The target is a type II toxin-antitoxin system RelE/ParE family toxin from Weeksellaceae, or possibly one domain of it.

Target sequence: MVEKIIWTTQAKNELFDILDYWKNRNKSTIYSQKLFQLIQNQINLIILFPEIGRKTNFEDVRVKIIKEYLLFYEVKDSNLYILTIKSSKQNPNKFRIK

Starting minibinder sequence: MSEADKKLEEIIKELEKDDEDAQFGALIALKKLLKQGKKVSPEKLEKAKKRLKEIAEKNPLLAGMAIFLIEEIEEIEEKQKN

Predicted structure:
């Protein structure tokens, strides 16, 4: 049973970048707030059903699709680790580490 | 007062508004400021952290973002002790 949710520093940074992107694109926070709520709701679902996400090539790492984003997670020692959030649309400009 | 301190003061004012959209934008602005790694007043950091705790208690929608920023501020404060 999951007792604690742990976000990596990378995943936290990615979340804020995603929310900022939509705020700037839409000139409004409305979608960013809805997207954040949706992400939190999906994490709560993972807590109840940890195997709901698809297996990946990395041992014990699973992925859940949320809109156009891929949420990579792992359950270990009763902790849910939110590892990284990537765009599923893999568009050309993936070049930079932050 | 530095440019970073001026920005932090503006961000705190936005966090203090009774306006969820202003608070959400301020949380994003605070993250950007902390990411720059520039020195800011410890007193203003504590003021921001206090307001973030109030937001986390009162607004479930914003609580997660507020908690992440509290954690980041505490990491910055720990590093400055060493």
């Amino acid at each position: 049973m999951v007792e604690k949710i742990i976000w990596t520093t990378q995943a936290k940074n990615e979340l804020f970048d995603i929310l900022d992107y939509w705020k700037n694109r839409n000139k409004s926070t409305i979608y960013s707030q809805k997207l954040f709520q949706l992400i939190q709701n999906q994490i709560n679902l993972i807590i109840l059903f940890p195997e709901i996400g698809r297996k990946t090539n990395f041992e014990d790492v699973r992925v859940k699709i949320i809109k156009e984003y891929l949420l990579f997670y792992e359950v270990k020692d009763s902790n849910l680790y939110i590892l990284t959030i990537k765009s599923s649309k893999q568009n050309p400009n993936k070049f930079r580490i932050k | 007062m530095s440019e970073a301190d001026k920005k932090l003061e503006e961000i705190i004012k936005e966090l203090e508004k009774d306006d969820e959209d202003a608070q959400f934008g301020a949380l994003i602005a605070l993250k950007k400021l902390l990411k720059q790694g520039k020195k800011v007043s410890p007193e203003k950091l504590e003021k921001a952290k206090k307001r973030l705790k109030e937001i986390a208690e009162k607004n479930p929608l914003l609580a997660g973002m507020a908690i992440f920023l509290i954690e980041e501020i505490e990491e910055i404060e720990e590093k400055q002790k060493n």

Every structure and outcome here is a computed view of the interface, and none comes from a laboratory measurement.

The first trial is F24Y, in the binder's second helix, and the variant looks like a worse binder than the starting design in the prediction. Phe24 rests against target Thr29, Ser32 and Gln33. Tyrosine keeps Thr29 and Gln33, reaches Lys23 and forms a hydrogen bond with Ser32. A polar group must shed water to enter an interface, and the new bond may not repay that cost. Phe24 stays.

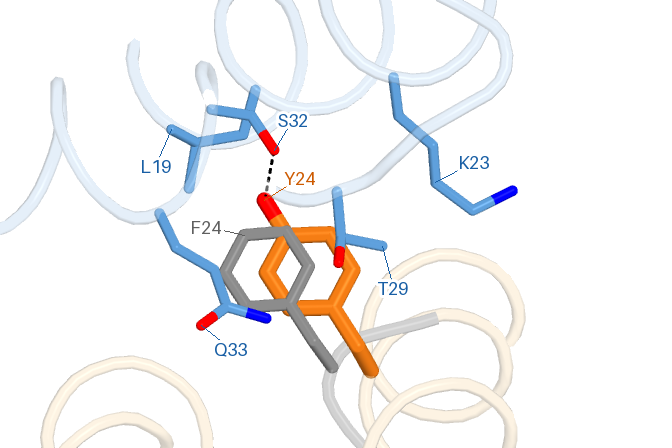
F24Y beside target Leu19, Lys23, Thr29, Ser32 and Gln33, with the old side chain in gray, the new one in orange and target residues in blue. Here and below, any dashes link polar atoms that lie close in one sampled model; the text goes by what most predictions agree on, which may be fewer bonds.

Next, L69R in the fourth helix seems highly unfavorable to predicted binding. Leu69 lies against target Phe16, a hydrophobic pairing. With arginine, the binder has no reliable placement on the target, so its contacts cannot be read. A long, charged side chain is probably a poor substitute in this nonpolar spot, and Leu69 is kept.

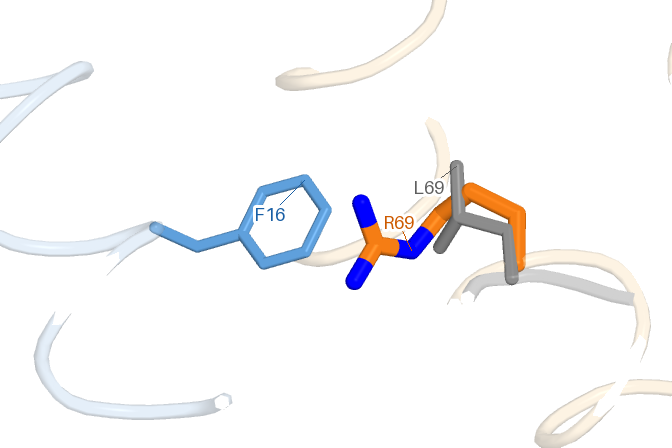
L69R near target Phe16, with the variant laid onto the earlier design's pose.

Next to the starting design, the M65W variant is predicted to bind much worse. Met65, also in the fourth helix, fits against target Phe16, Leu19 and Phe36. Tryptophan leaves the arrangement of the complex uncertain. Both residues are hydrophobic, so shape is the likelier problem: methionine can bend between its neighbors, whereas a broad, rigid indole cannot. The methionine remains.

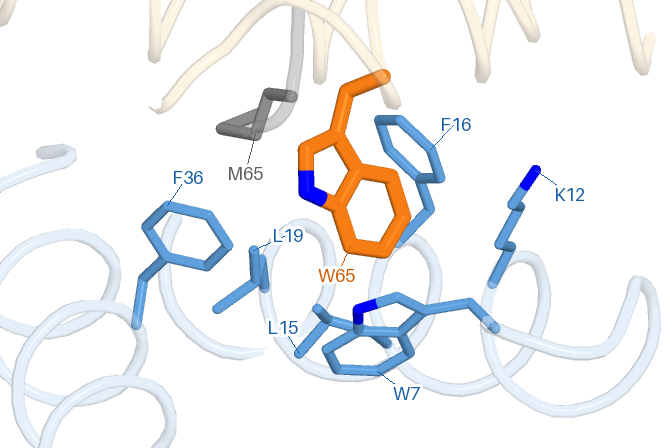
M65W with target Trp7, Lys12, Leu15, Phe16, Leu19 and Phe36.

D21S, in the second helix, is expected to improve binding. Asp21 only grazes target Thr29 and Gln33, while serine makes a hydrogen bond to Gln33. The benefit could come from that bond, or from removing a charge that has no positive partner on the target. This trial alone cannot separate the two. The D21S variant becomes the best design so far.

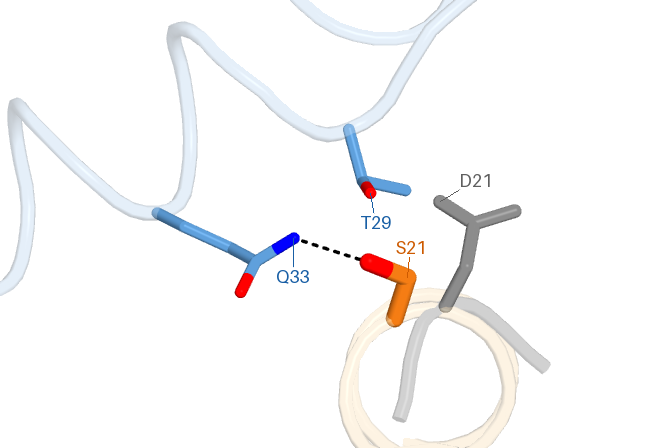
D21S beside target Thr29 and Gln33.

With I28V added, binding is expected to decrease relative to the best design so far. Ile28, in the second helix, lies across target Leu19, Asp20 and Lys23. Valine, one carbon smaller, retains only Asp20. A hydrogen bond appears between the backbone of binder Gly25 and target Lys23, but it apparently does not make up for the lost packing. Ile28 is retained.

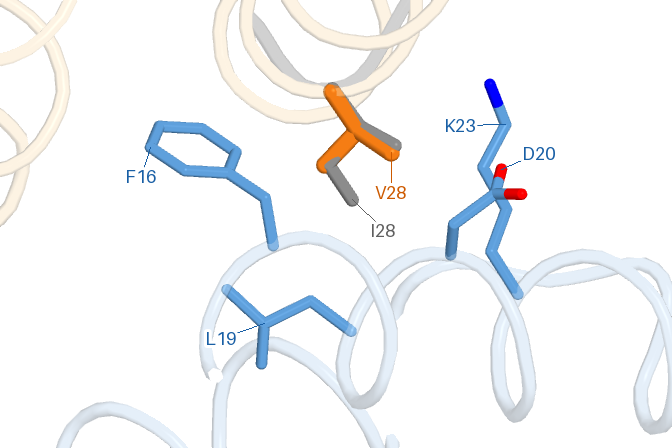
I28V among target Phe16, Leu19, Asp20 and Lys23.

At the same position, my guess from the prediction is that I28M weakens binding. Methionine touches target Leu19, Asp20 and Lys23, just as isoleucine does. Elsewhere, binder Leu61 gains contact with target Gln37, and binder Phe68 with target Leu15. These contacts do not explain the decline, though a more flexible side chain may cost more to hold in place. Isoleucine stays again.

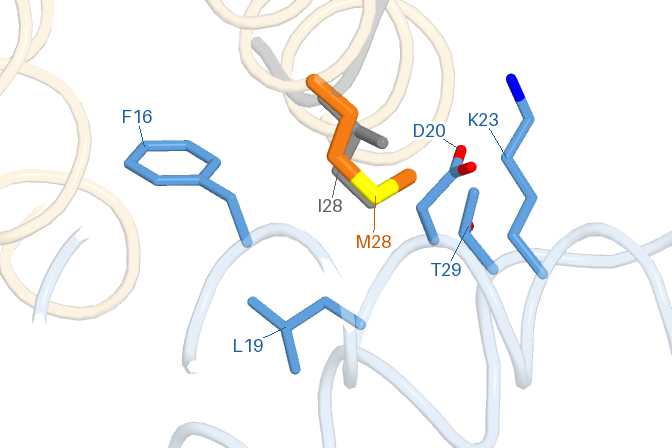
I28M among target Phe16, Leu19, Asp20, Lys23 and Thr29.

The E71Y variant looks like a far worse binder than the best design so far, as modelled. Glu71, in the fourth helix, forms a salt bridge with target Lys12, whereas tyrosine finds no lasting contact with the target. The mutation removes a negative charge and introduces a bulky ring, and either could contribute to the drop. It is set aside.

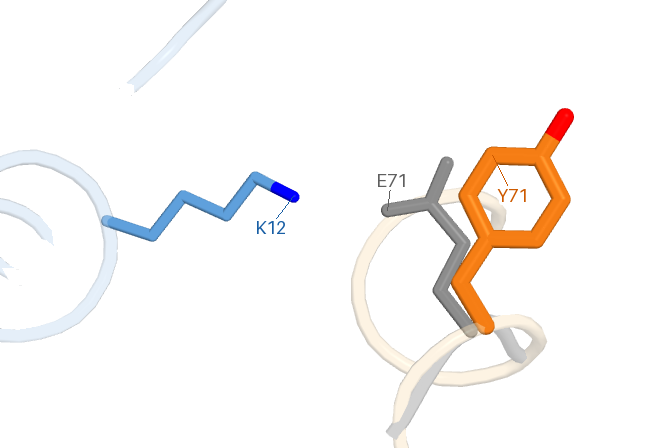
E71Y near target Lys12.

It seems that F24W, placed in the best design so far, is strongly unfavorable to computed binding. In this design, which carries Ser21, binder Phe24 contacts target Leu19 and Phe36 as well as Thr29, Ser32 and Gln33. Tryptophan loses Leu19 and Ser32 despite being larger. Taken with the tyrosine result, this suggests a site that suits a plain phenyl ring and accepts additions poorly. Phe24 is kept.

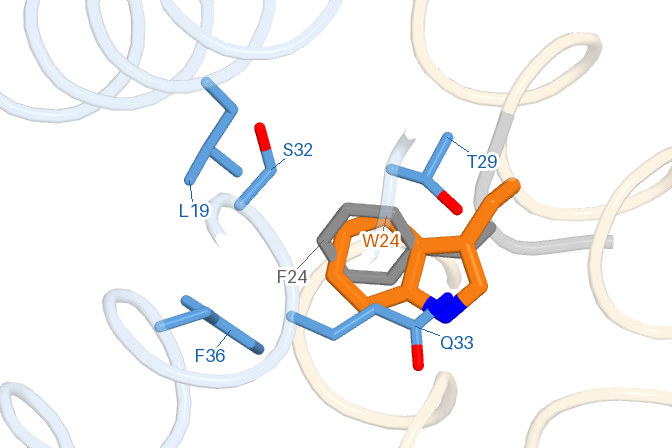
F24W among target Leu19, Thr29, Ser32, Gln33 and Phe36.

Compared with the best design so far, the S21G variant is predicted to bind about equally well. Glycine gives up the serine's hydrogen bond to target Gln33 and only brushes that residue and Thr29. This helps us interpret D21S: if the bond can go at so little cost, the earlier gain probably owes more to removing aspartate. With no advantage for glycine, Ser21 is carried forward.

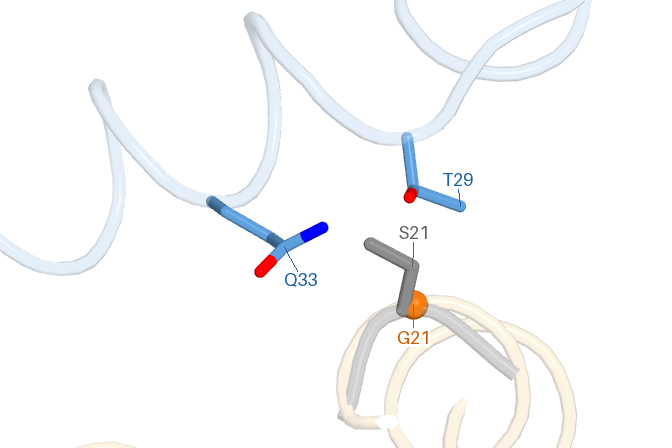
S21G beside target Thr29 and Gln33.

The double mutation L27F/I28D, in the second helix, is expected to weaken binding greatly. Beforehand, Leu27 makes only glancing contact with target Phe16, and Ile28 covers target Leu19, Asp20 and Lys23. Afterward, no dependable bound arrangement emerges. An aspartate next to target Asp20 could be repelled, and the added ring could crowd the interface, but we cannot assign the loss to either mutation alone. Neither is adopted.

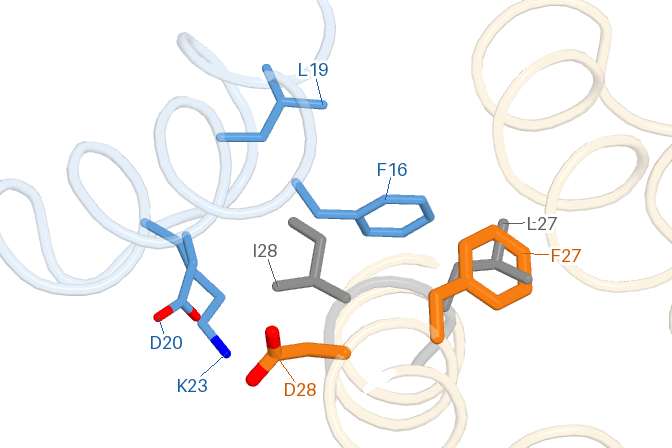
L27F/I28D with target Phe16, Leu19, Asp20 and Lys23.

Once K32H is introduced, binding is expected to fall far below that of the best design so far. Lys32, in the second helix, forms a salt bridge with target Asp20. Histidine still touches Asp20, but it is shorter and mostly uncharged at neutral pH, and the bridge disappears. Binder Ser21 also loses its hydrogen bond to target Gln33, and binder Phe24 its contact with target Phe36. The charge pair may therefore help seat the whole helix. Lys32 stays.

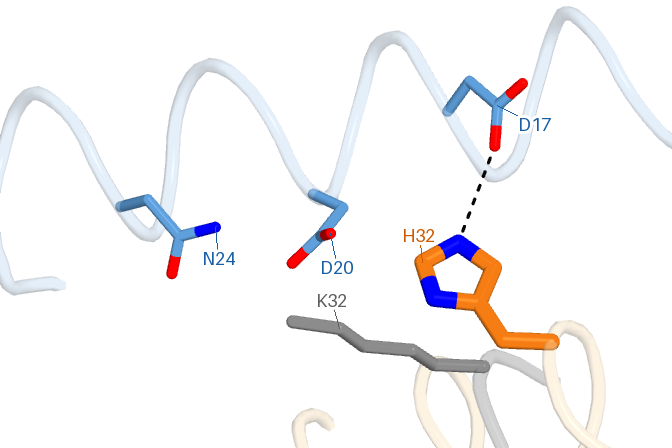
K32H near target Asp17, Asp20 and Asn24.

My reading of the prediction is that L69F weakens binding severely. Like leucine, phenylalanine rests on target Phe16. However, binder Met65 loses contact with target Leu19, while binder Leu61 picks up target Gln37. The larger ring may shift the fourth helix out of its preferred fit. Since arginine also fares badly here, position 69 appears sensitive to size, and hydrophobicity alone is not enough. Leucine remains.

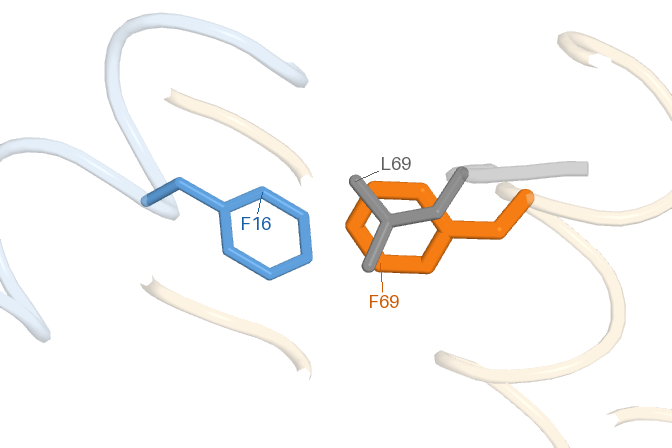
L69F against target Phe16.

The E20Q variant looks like a better binder than the best design so far in the prediction. Glu20, in the binder's second helix, hardly meets target Gln33. Glutamine is nearly the same shape, but its neutral amide can donate as well as accept hydrogen bonds, and it forms one with Gln33. Binder Lys32 also adds packing to its salt bridge with target Asp20, and binder Leu61 meets target Gln37. As at position 21, removing an acid near target Gln33 may be part of the benefit. E20Q joins D21S in the best design so far.

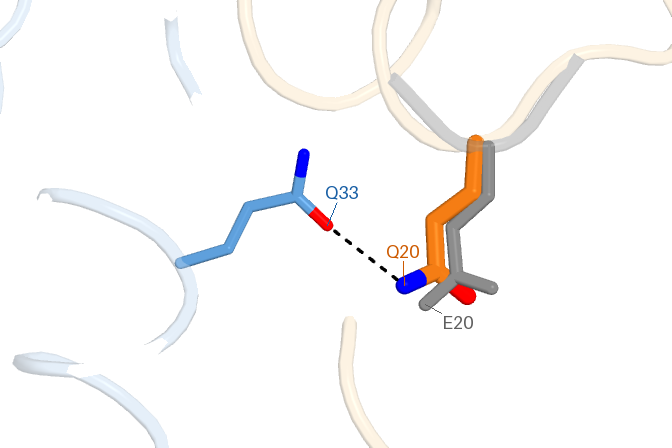
E20Q beside target Gln33.

E46K, in the third helix, seems inconsequential for predicted binding. Neither glutamate nor lysine makes sustained contact with the target from this position, which probably explains why even a charge reversal matters so little. The design keeps Glu46.

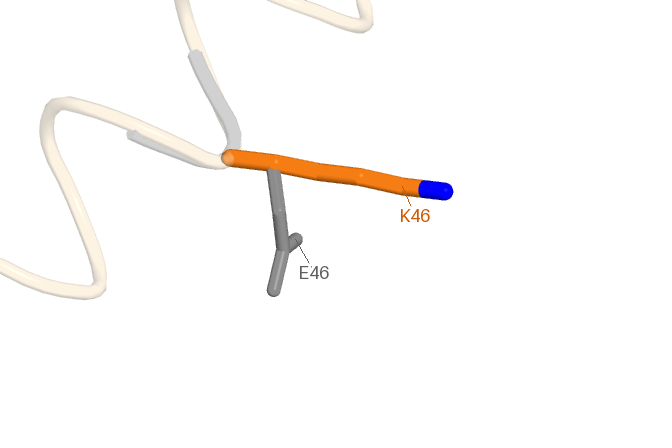
E46K, with no target residue close enough to be drawn.

Next to the best design so far, the L61F/G64T variant is predicted to bind better. Both positions lie in the fourth helix. Leu61 contacts only target Gln37, whereas phenylalanine spreads across Gln33, Phe36 and Gln37, and its backbone forms a hydrogen bond with target Gln40. Gly64 has no persistent target contact, and threonine just reaches target Phe36 and Gln40. Broader aromatic packing could help, as could a stiffer helix once glycine is replaced, but neither mutation is tested alone. The pair enters the best design so far.

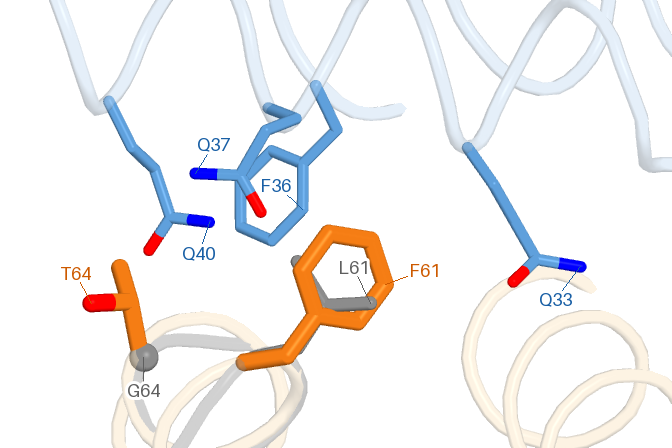
L61F/G64T with target Gln33, Phe36, Gln37 and Gln40.

E71D is expected to leave binding essentially as it is. The shorter aspartate only skims target Lys12, so the salt bridge is lost, and the backbone hydrogen bond from binder Phe61 to target Gln40 goes too. Neither interaction seems indispensable in this design. The large drop with E71Y may thus reflect tyrosine's bulk or the missing negative charge more than the bridge itself, although the two trials start from different designs. Glu71 is retained.

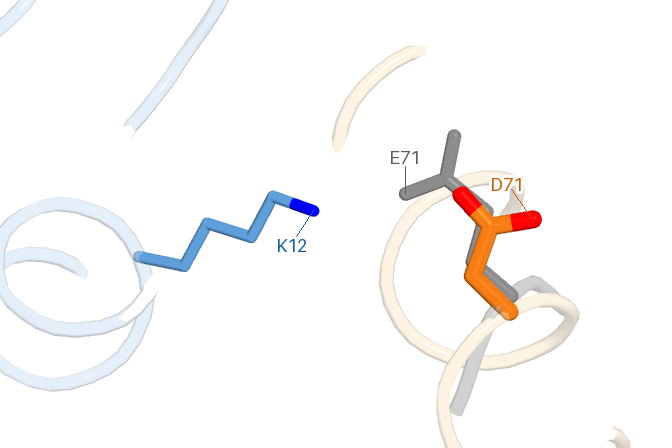
E71D near target Lys12.

The best design overall carries E20Q/D21S/L61F/G64T. It is predicted to bind far better than the starting design, and its interface is modelled with confidence.

Final sequence: MSEADKKLEEIIKELEKDDQSAQFGALIALKKLLKQGKKVSPEKLEKAKKRLKEIAEKNPFLATMAIFLIEEIEEIEEKQKN

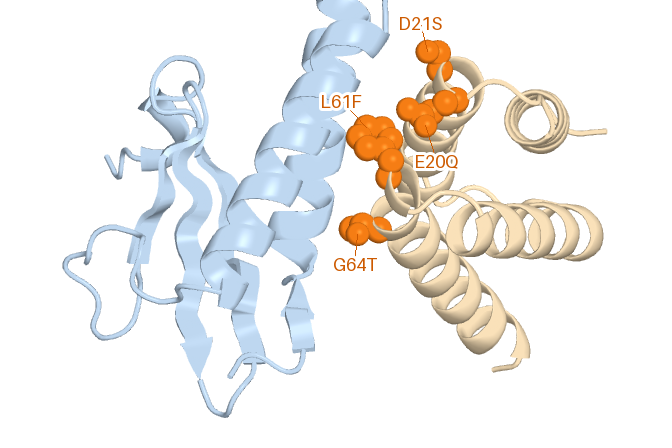
The whole final complex, with the target in pale blue, the binder in pale orange and the side chains that differ from the start as orange spheres.

For this target, the predictions favor closely fitted hydrophobic side chains from the binder's second and fourth helices, covering target Phe16, Leu19 and Phe36. They prefer phenylalanine at binder position 24, isoleucine at 28, methionine at 65 and leucine at 69. Phe61 with Thr64 extends that surface toward target Gln37 and Gln40. Binder Phe68 lies against target Trp7, Lys12 and Phe16, though no substitution tests it.

Around this core, the predictions favor neutral residues facing target Gln33: glutamine at binder position 20, and serine or glycine at 21. They also favor lysine at binder position 32, opposite target Asp20, and an acid of either length at 71, near target Lys12. Binder Lys31 meets target Asn13 and Phe16, and binder Lys35 pairs with target Asp17, but the importance of both is untested.

The changes to avoid, by these predictions, are bulkier rings at binder positions 24, 65 and 69, arginine at 69, valine or methionine at 28, the L27F/I28D pair, histidine at 32 and tyrosine at 71. An added contact or hydrogen bond does not by itself signal stronger predicted binding, and fit and charge appear to be the better guides.